# Editing a nanobody against a Sel1 repeat family protein

The target, a Sel1 repeat family protein from Spirochaetaceae: MVDNNKKKTIFNIIPEEGFIKIPKTGSVVVSSGDRVVLVRKANELMNKKDYNGAKRIYLAIEYSAGLIRLGDYYENNGNTLEALKMYKAAKAQAKLENISKKMADVLRVWLKS

The starting binder, a nanobody: QVQLQESGGGLVQAGGSLRLSCAASGSISNFFAMGWYRQAPGKLRELVAAIILQEILYYADSVKGRFTISRDNAKNTVYLQMNSLKAEDTAVYYCNALRLTATGSYNYWGQGTQVTVSS

Here is the predicted structure of the unmutated complex.
């Protein structure tokens, strides 16, 4: 429900409002109501398999649960690099450690073959 | 299933160059690692060069500075440029790819291409 603020799409999160000076970078500051709408929209995109659209929203609002869900999708589909990127953006240390250990274990075996 | 096909091997004089190609039957962007092994008669197979996570390059000490691995994702092909070849580089060269998923790892090999370096 982005229309509460404006007639615009998810790109119209109001980044310059609130305490945080938006020119810095990274995430945007949104109201709790706007955050709920964006999370719901990104989850709908995930369900429709629009992973790039969901990724954009999850990164913008730093929604860790969504980023972890994307990381799991990429890992299950063998896209190890994208999985790493999602887990890093989510600050999912346990996921990063687990995938890193798996990569090391596989490389150790691979180099001896 | 994924198939790997090597090409570019042959006979070359010492000091010469060859470029090996490895064409994959599917997208190479999903491989955790791709690379080249070689095996000379009476020797153990050794990893020569690899691309890991599409960005990390590995080279065996014996080929550093002489060999270059590269990829072309649009052609689903990995290359090994071999310069300043030596008799010791004579071997069958195998393309290898490793796919890593949440549930397991999968290892794919080509049939190999002969490289012979004459004195």

Numbering runs sequentially along each chain, without an antibody scheme. Every structure and binding effect described here is computed rather than measured.

The site is mostly helical. Target Leu81, Leu84, Met103, Val106 and Leu107 offer a hydrophobic surface to the binder's three variable loops, CDR1 to CDR3. Target Trp110 is surrounded by binder Ala33, Tyr37, Leu47, Ala50, Asn96 and Leu98, while target Glu75 to Thr80 form a polar edge.

Each mutant is built on and compared with the baseline, the best design so far.

## L53V and L100I

This pair, in CDR2 and CDR3, is predicted to be severely harmful. In the baseline, binder Leu53 rests against target Thr80, Leu81, Leu84 and Met103, and binder Leu100 against target Lys102 and Met103. The mutant cannot be placed reliably. Both replacements branch closer to the backbone, which may spoil the fit, but neither can be blamed individually.

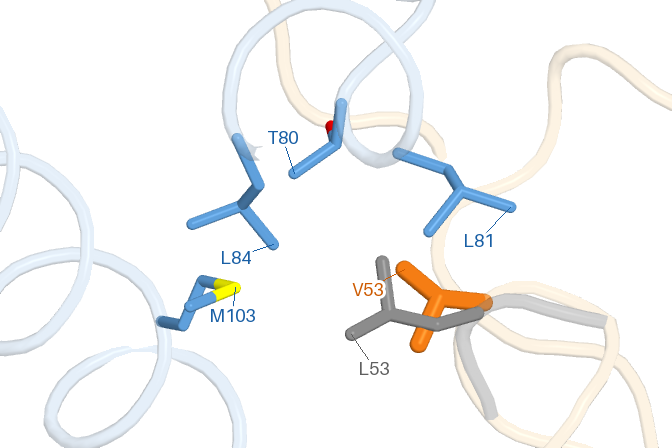
L53V overlaid on the earlier pose, with the old side chain gray, the new one orange, and target Thr80, Leu81, Leu84 and Met103 blue. Each close-up shows one of several predicted models, with close polar atoms joined by dashes; a bond that most other predictions lack is treated as absent in the text.

## L53P and N96L

Combining L53P with N96L in CDR3 is also predicted to be very harmful, leaving no dependable pose. Proline restricts the backbone and lacks leucine's reach, while leucine cannot reproduce binder Asn96's hydrogen bond to target Trp110. Either change could be responsible.

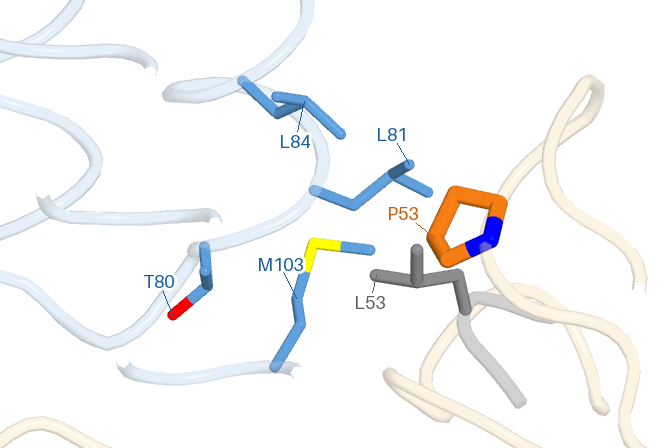
L53P beside target Thr80, Leu81, Leu84 and Met103.

## F32L

In CDR1, F32L is predicted to be helpful and enters the baseline. Binder Phe32 contacts target Thr80, Met103 and Leu107; leucine keeps the hydrophobic partners and gives up Thr80. A smaller, nonaromatic side chain may settle more comfortably against this helix.

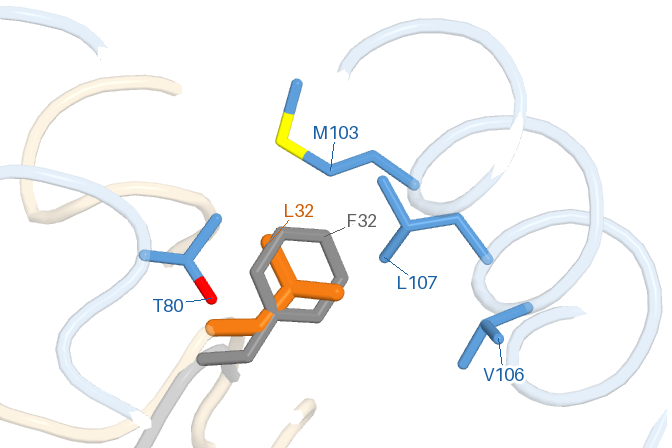
F32L with target Thr80, Met103, Val106 and Leu107.

## L32P

L32P is predicted to be strongly harmful, so leucine stays. Its packing against target Met103 and Leu107 gives way to an uncertain pose. Proline probably covers this patch poorly and may distort CDR1.

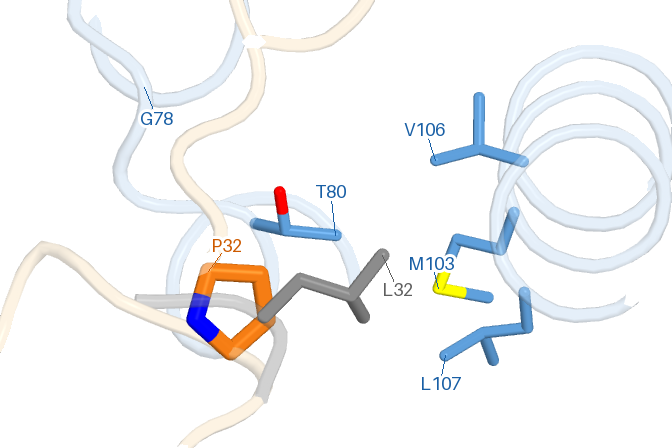
L32P overlaid on the earlier pose, near target Thr80, Met103 and Leu107.

## A33G

The CDR1 edit A33G is predicted to be harmless, but brings no gain and is not kept. Without its methyl group, the residue only grazes target Trp110, and binder Leu47 and Asn96 also stop packing there. Some loosening around this ring appears tolerable.

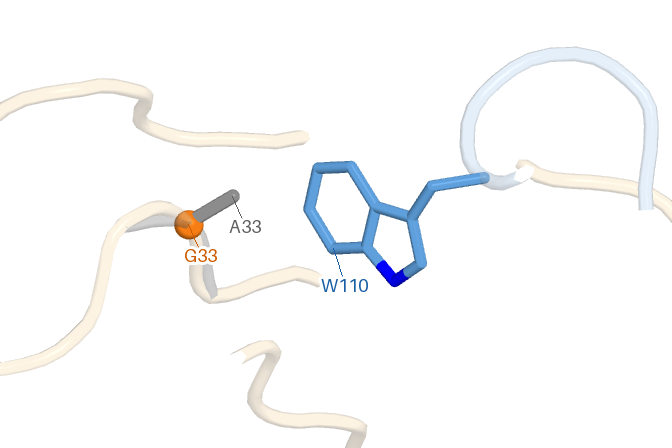
A33G at target Trp110, with the old binder overlaid on the new pose.

## S29N

Predicted to be helpful, S29N joins the baseline. This CDR1 residue is peripheral: serine brushes target Asn79, and asparagine brushes Gly78 and Asn79.

The benefit may be indirect. Binder Asn30 now meets target Asn77, binder Leu32 reaches target Thr80, and binder Gln54 replaces binder Asn30 as a hydrogen-bond partner of target Asn79. In exchange, CDR3 loses backbone hydrogen bonds to target Thr80 and Glu75.

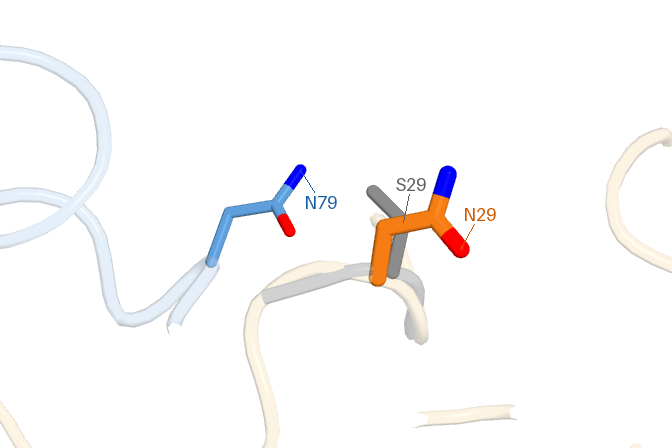
S29N near target Asn79, with the old binder overlaid on the new pose.

## L53G

On its own, L53G is predicted to be severely harmful. Leucine spans target Thr80, Leu81, Leu84 and Met103, whereas glycine scarcely reaches Leu81. New contacts elsewhere, including binder Leu57 against target Leu111, do not compensate. This isolated edit suggests that binder Leu53 is a hydrophobic anchor.

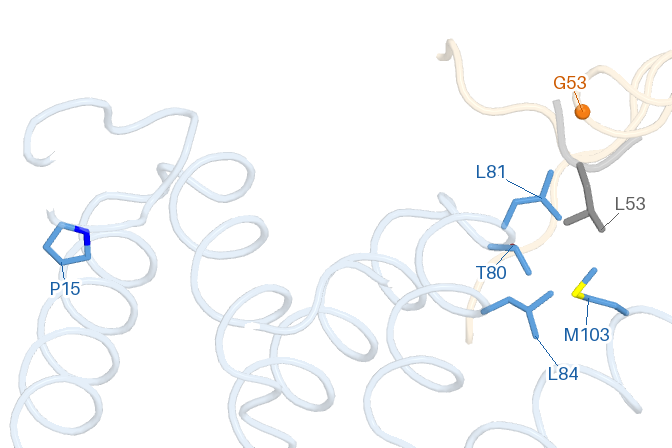
L53G among target Pro15, Thr80, Leu81, Leu84 and Met103.

## I56Y

The prediction for I56Y, in CDR2, is harmful. Isoleucine lies against target Phe19; tyrosine instead meets target Ile13 and Pro15 and hydrogen-bonds to the Gly18 backbone. Meanwhile, binder Leu53 loses target Thr80, and binder Gln54 loses its bond to target Asn79. Accommodating the ring may displace more useful interactions.

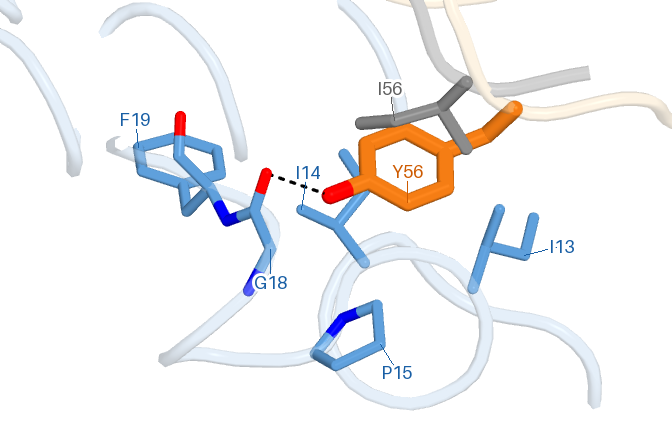
I56Y with target Ile13, Pro15, Gly18 and Phe19.

## N30Y and L32N

Together, these CDR1 edits are predicted to be very harmful, and no reliable pose emerges. Baseline Asn30 contacts target Asn77, while binder Leu32 covers target Thr80, Met103 and Leu107. Burying a polar amide on that largely hydrophobic patch could be costly, although this mutant cannot separate the edits.

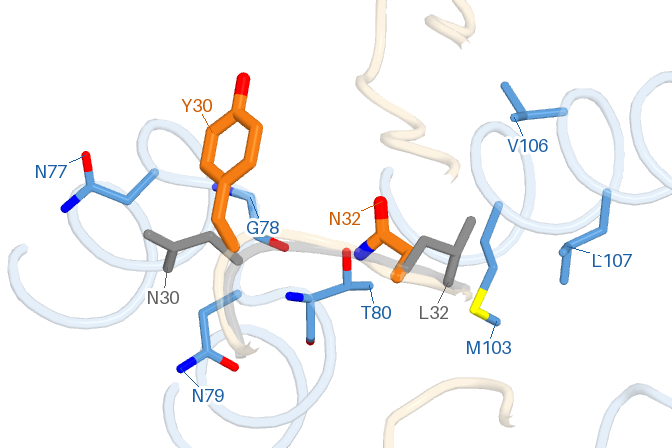
N30Y and L32N overlaid on the earlier pose, near target Asn77, Thr80, Met103 and Leu107.

## N30Y

Alone, N30Y is predicted to be harmful, though less so than the pair. Asparagine's packing on target Asn77 becomes a glancing approach to Asn77 and Gly78, suggesting that the ring fits this polar edge poorly. The pair's greater damage probably involves L32N.

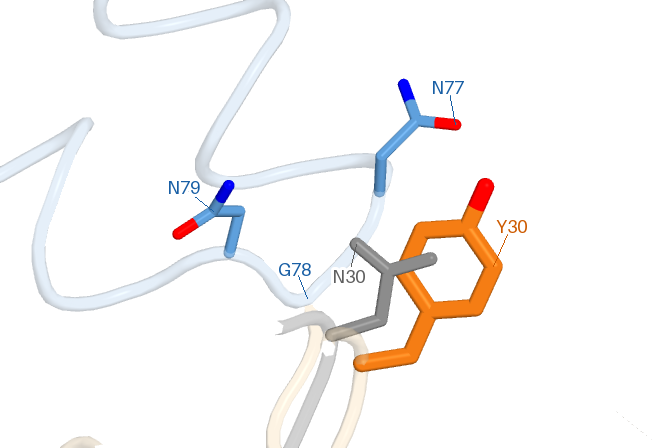
N30Y beside target Asn77, Gly78 and Asn79.

## E55Q and Y58I

These CDR2 edits are predicted to be helpful, and both are carried forward. Binder Glu55 packs against target Leu81, which glutamine only skims. Binder position 58 trades a faint contact with target Ile13 for one with Leu111, and binder Leu47 stops packing against target Trp110.

The contacts do not explain the gain. Removing a charge beside a hydrophobic surface might help, but neither edit is tested alone.

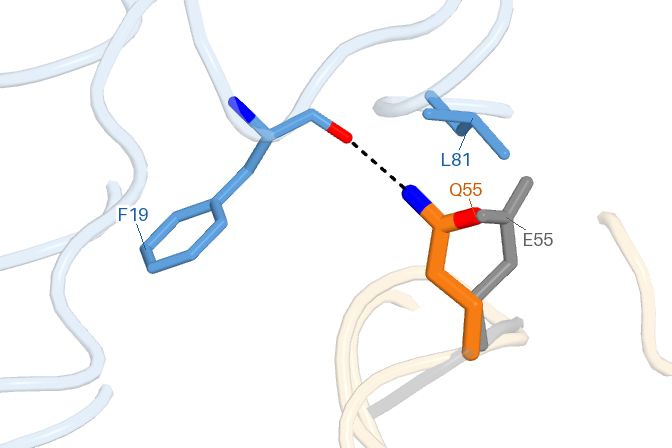
E55Q with target Phe19 and Leu81.

## L53Q and A97F

A strongly harmful effect is predicted for L53Q with A97F. Binder Leu53, which now also touches target Pro15, becomes a polar glutamine that retains only target Met103. Binder position 97, in CDR3, has no persistent target contact before or after. Losing the anchor is a plausible cause, though the added phenylalanine could also disturb the nanobody itself.

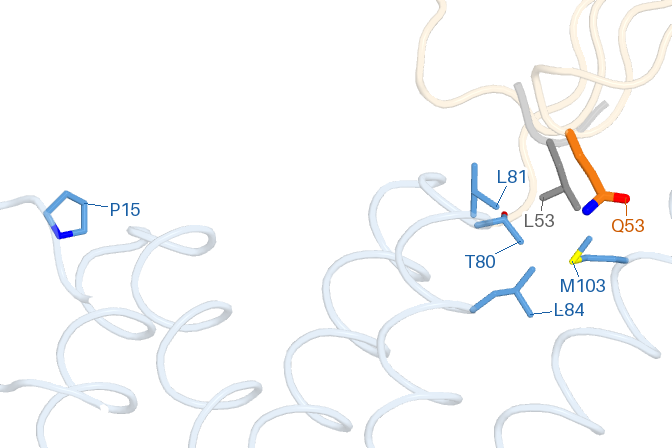
L53Q among target Pro15, Thr80, Leu81, Leu84 and Met103.

## N107K

In CDR3, N107K is predicted to be harmless, and the baseline stands. Asparagine hardly reaches target Trp110 and Ser113, while lysine packs against the former and hydrogen-bonds to the latter. These additions bring no clear benefit, perhaps because ordering a flexible, well-solvated side chain has its own cost.

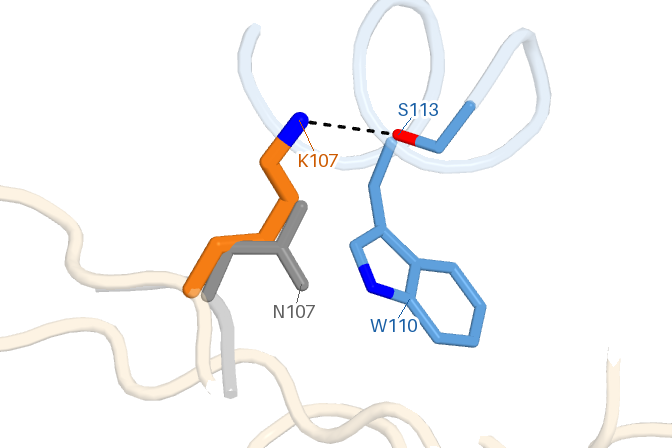
N107K beside target Trp110 and Ser113.

## Q54Y

Q54Y, in CDR2, is predicted to be severely harmful. Tyrosine preserves glutamine's packing against target Leu81 but loses the hydrogen bond to target Asn79, and binder Asn30 leaves target Asn77. Gains between binder Ala102 and target Glu75 and Asn76 do not offset this. Glutamine seems suited to this boundary between polar and hydrophobic surfaces.

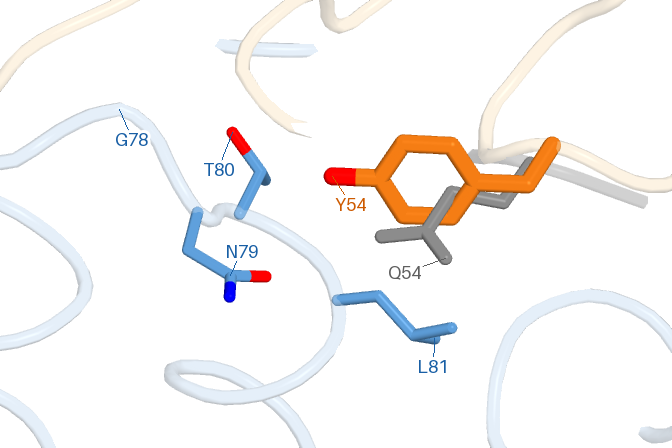
Q54Y with target Gly78, Asn79, Thr80 and Leu81.

## F31I and R99M

Pairing F31I in CDR1 with R99M in CDR3 is predicted to be very harmful. Binder Phe31 only brushes target Gly78, while binder Arg99 hydrogen-bonds to the backbone of target Asn77. Neither replacement holds a steady contact. Binder Asn30 and Leu32 also lose target Asn77 and Thr80, respectively, suggesting a shift in CDR1.

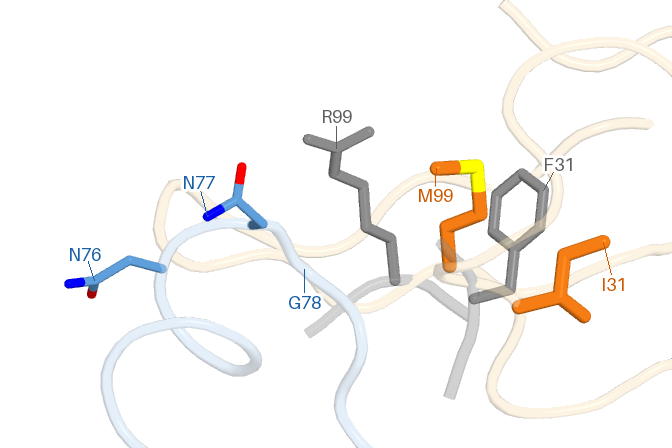
F31I and R99M near target Asn76, Asn77 and Gly78.

## M34W and I52F

These enlargements in CDR1 and CDR2 are predicted to be strongly harmful. Binder position 34 loses its faint contact with target Trp110, while position 52 stays against target Leu107. Elsewhere, binder Asn96 and Leu100 lose packing against target Trp110 and Val106, respectively. Extra bulk at either position may rearrange the binding face.

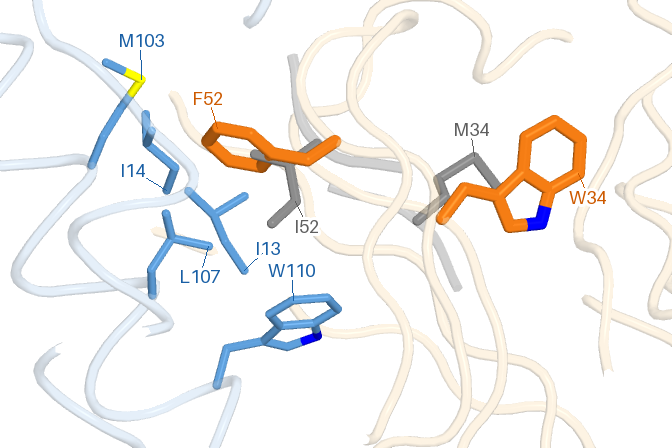
M34W and I52F with target Ile13, Ile14, Met103, Leu107 and Trp110.

## R99M

By itself, R99M is predicted to be harmless and is not adopted. Methionine loses the hydrogen bond to target Asn77 and merely grazes Gly78, so that bond appears dispensable. The earlier pair's damage therefore points to F31I, alone or in combination, perhaps because binder Phe31 supports the shape of CDR1.

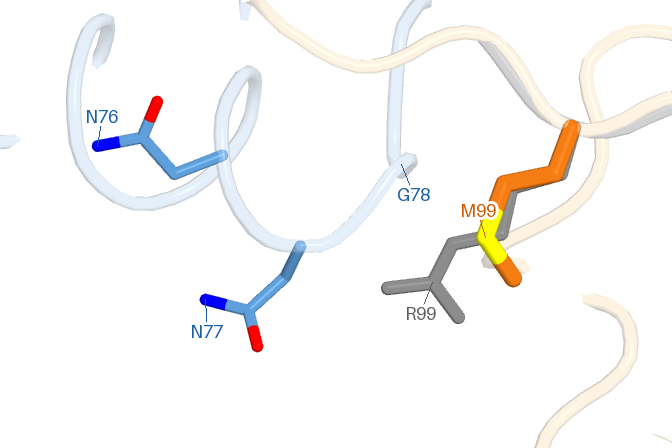
R99M beside target Asn76, Asn77 and Gly78.

## L100Y

The CDR3 edit L100Y is predicted to be harmful, so leucine remains. Tyrosine keeps target Lys102 and Met103, loses Val106, adds Thr80 and Ile99, and hydrogen-bonds to Glu75. However, binder Leu32 loses target Thr80, and binder Leu53 loses target Met103. The ring may gain its contacts at its neighbours' expense.

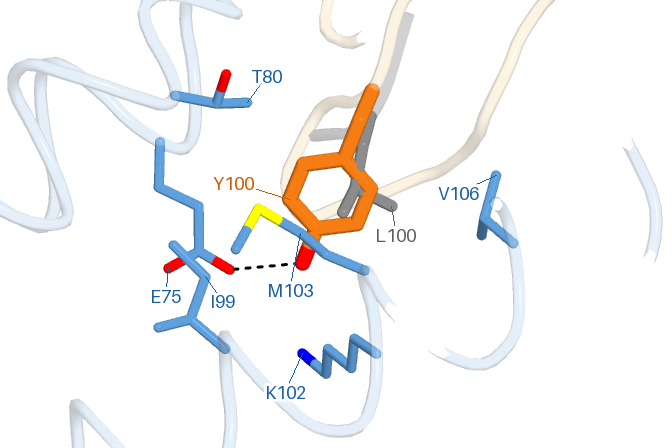
L100Y among target Glu75, Thr80, Ile99, Lys102, Met103 and Val106.

## S29N, F32L, E55Q and Y58I combined

The best design carries these four edits and is predicted to be a large improvement on the start, with a confidently modelled interface.

Its sequence: QVQLQESGGGLVQAGGSLRLSCAASGSINNFLAMGWYRQAPGKLRELVAAIILQQILIYADSVKGRFTISRDNAKNTVYLQMNSLKAEDTAVYYCNALRLTATGSYNYWGQGTQVTVSS

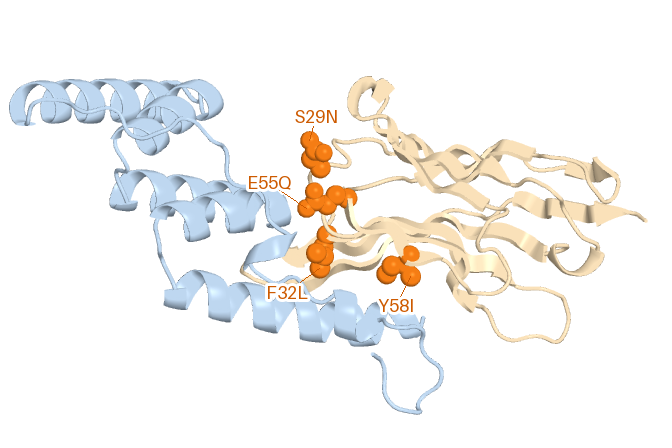
The whole final complex, with the target pale blue, the binder pale orange and the side chains that differ from the start as orange spheres.

## What this target wants from a binder

The predictions favor medium-sized aliphatic side chains on the hydrophobic helices. Binder Leu53 covers target Leu81, Leu84 and Met103, binder Leu32 and Ile52 meet target Leu107, and binder Leu100 reaches target Val106. Target Trp110 remains held by binder Ala33, Tyr37, Ala50, Asn96 and Leu98, although their individual roles are mostly untested.

Near the polar edge, the predictions favor amides at binder positions 29, 30 and 54. They also support retaining binder Phe31 and taking Gln55 and Ile58 together. Binder positions 33, 99 and 107 tolerate the replacements tried.

They argue against proline or asparagine at binder position 32, against shortening Leu53 or making it polar, and against tyrosine at positions 30, 54, 56 and 100. A larger side chain should be judged by the contacts it displaces as well as those it adds.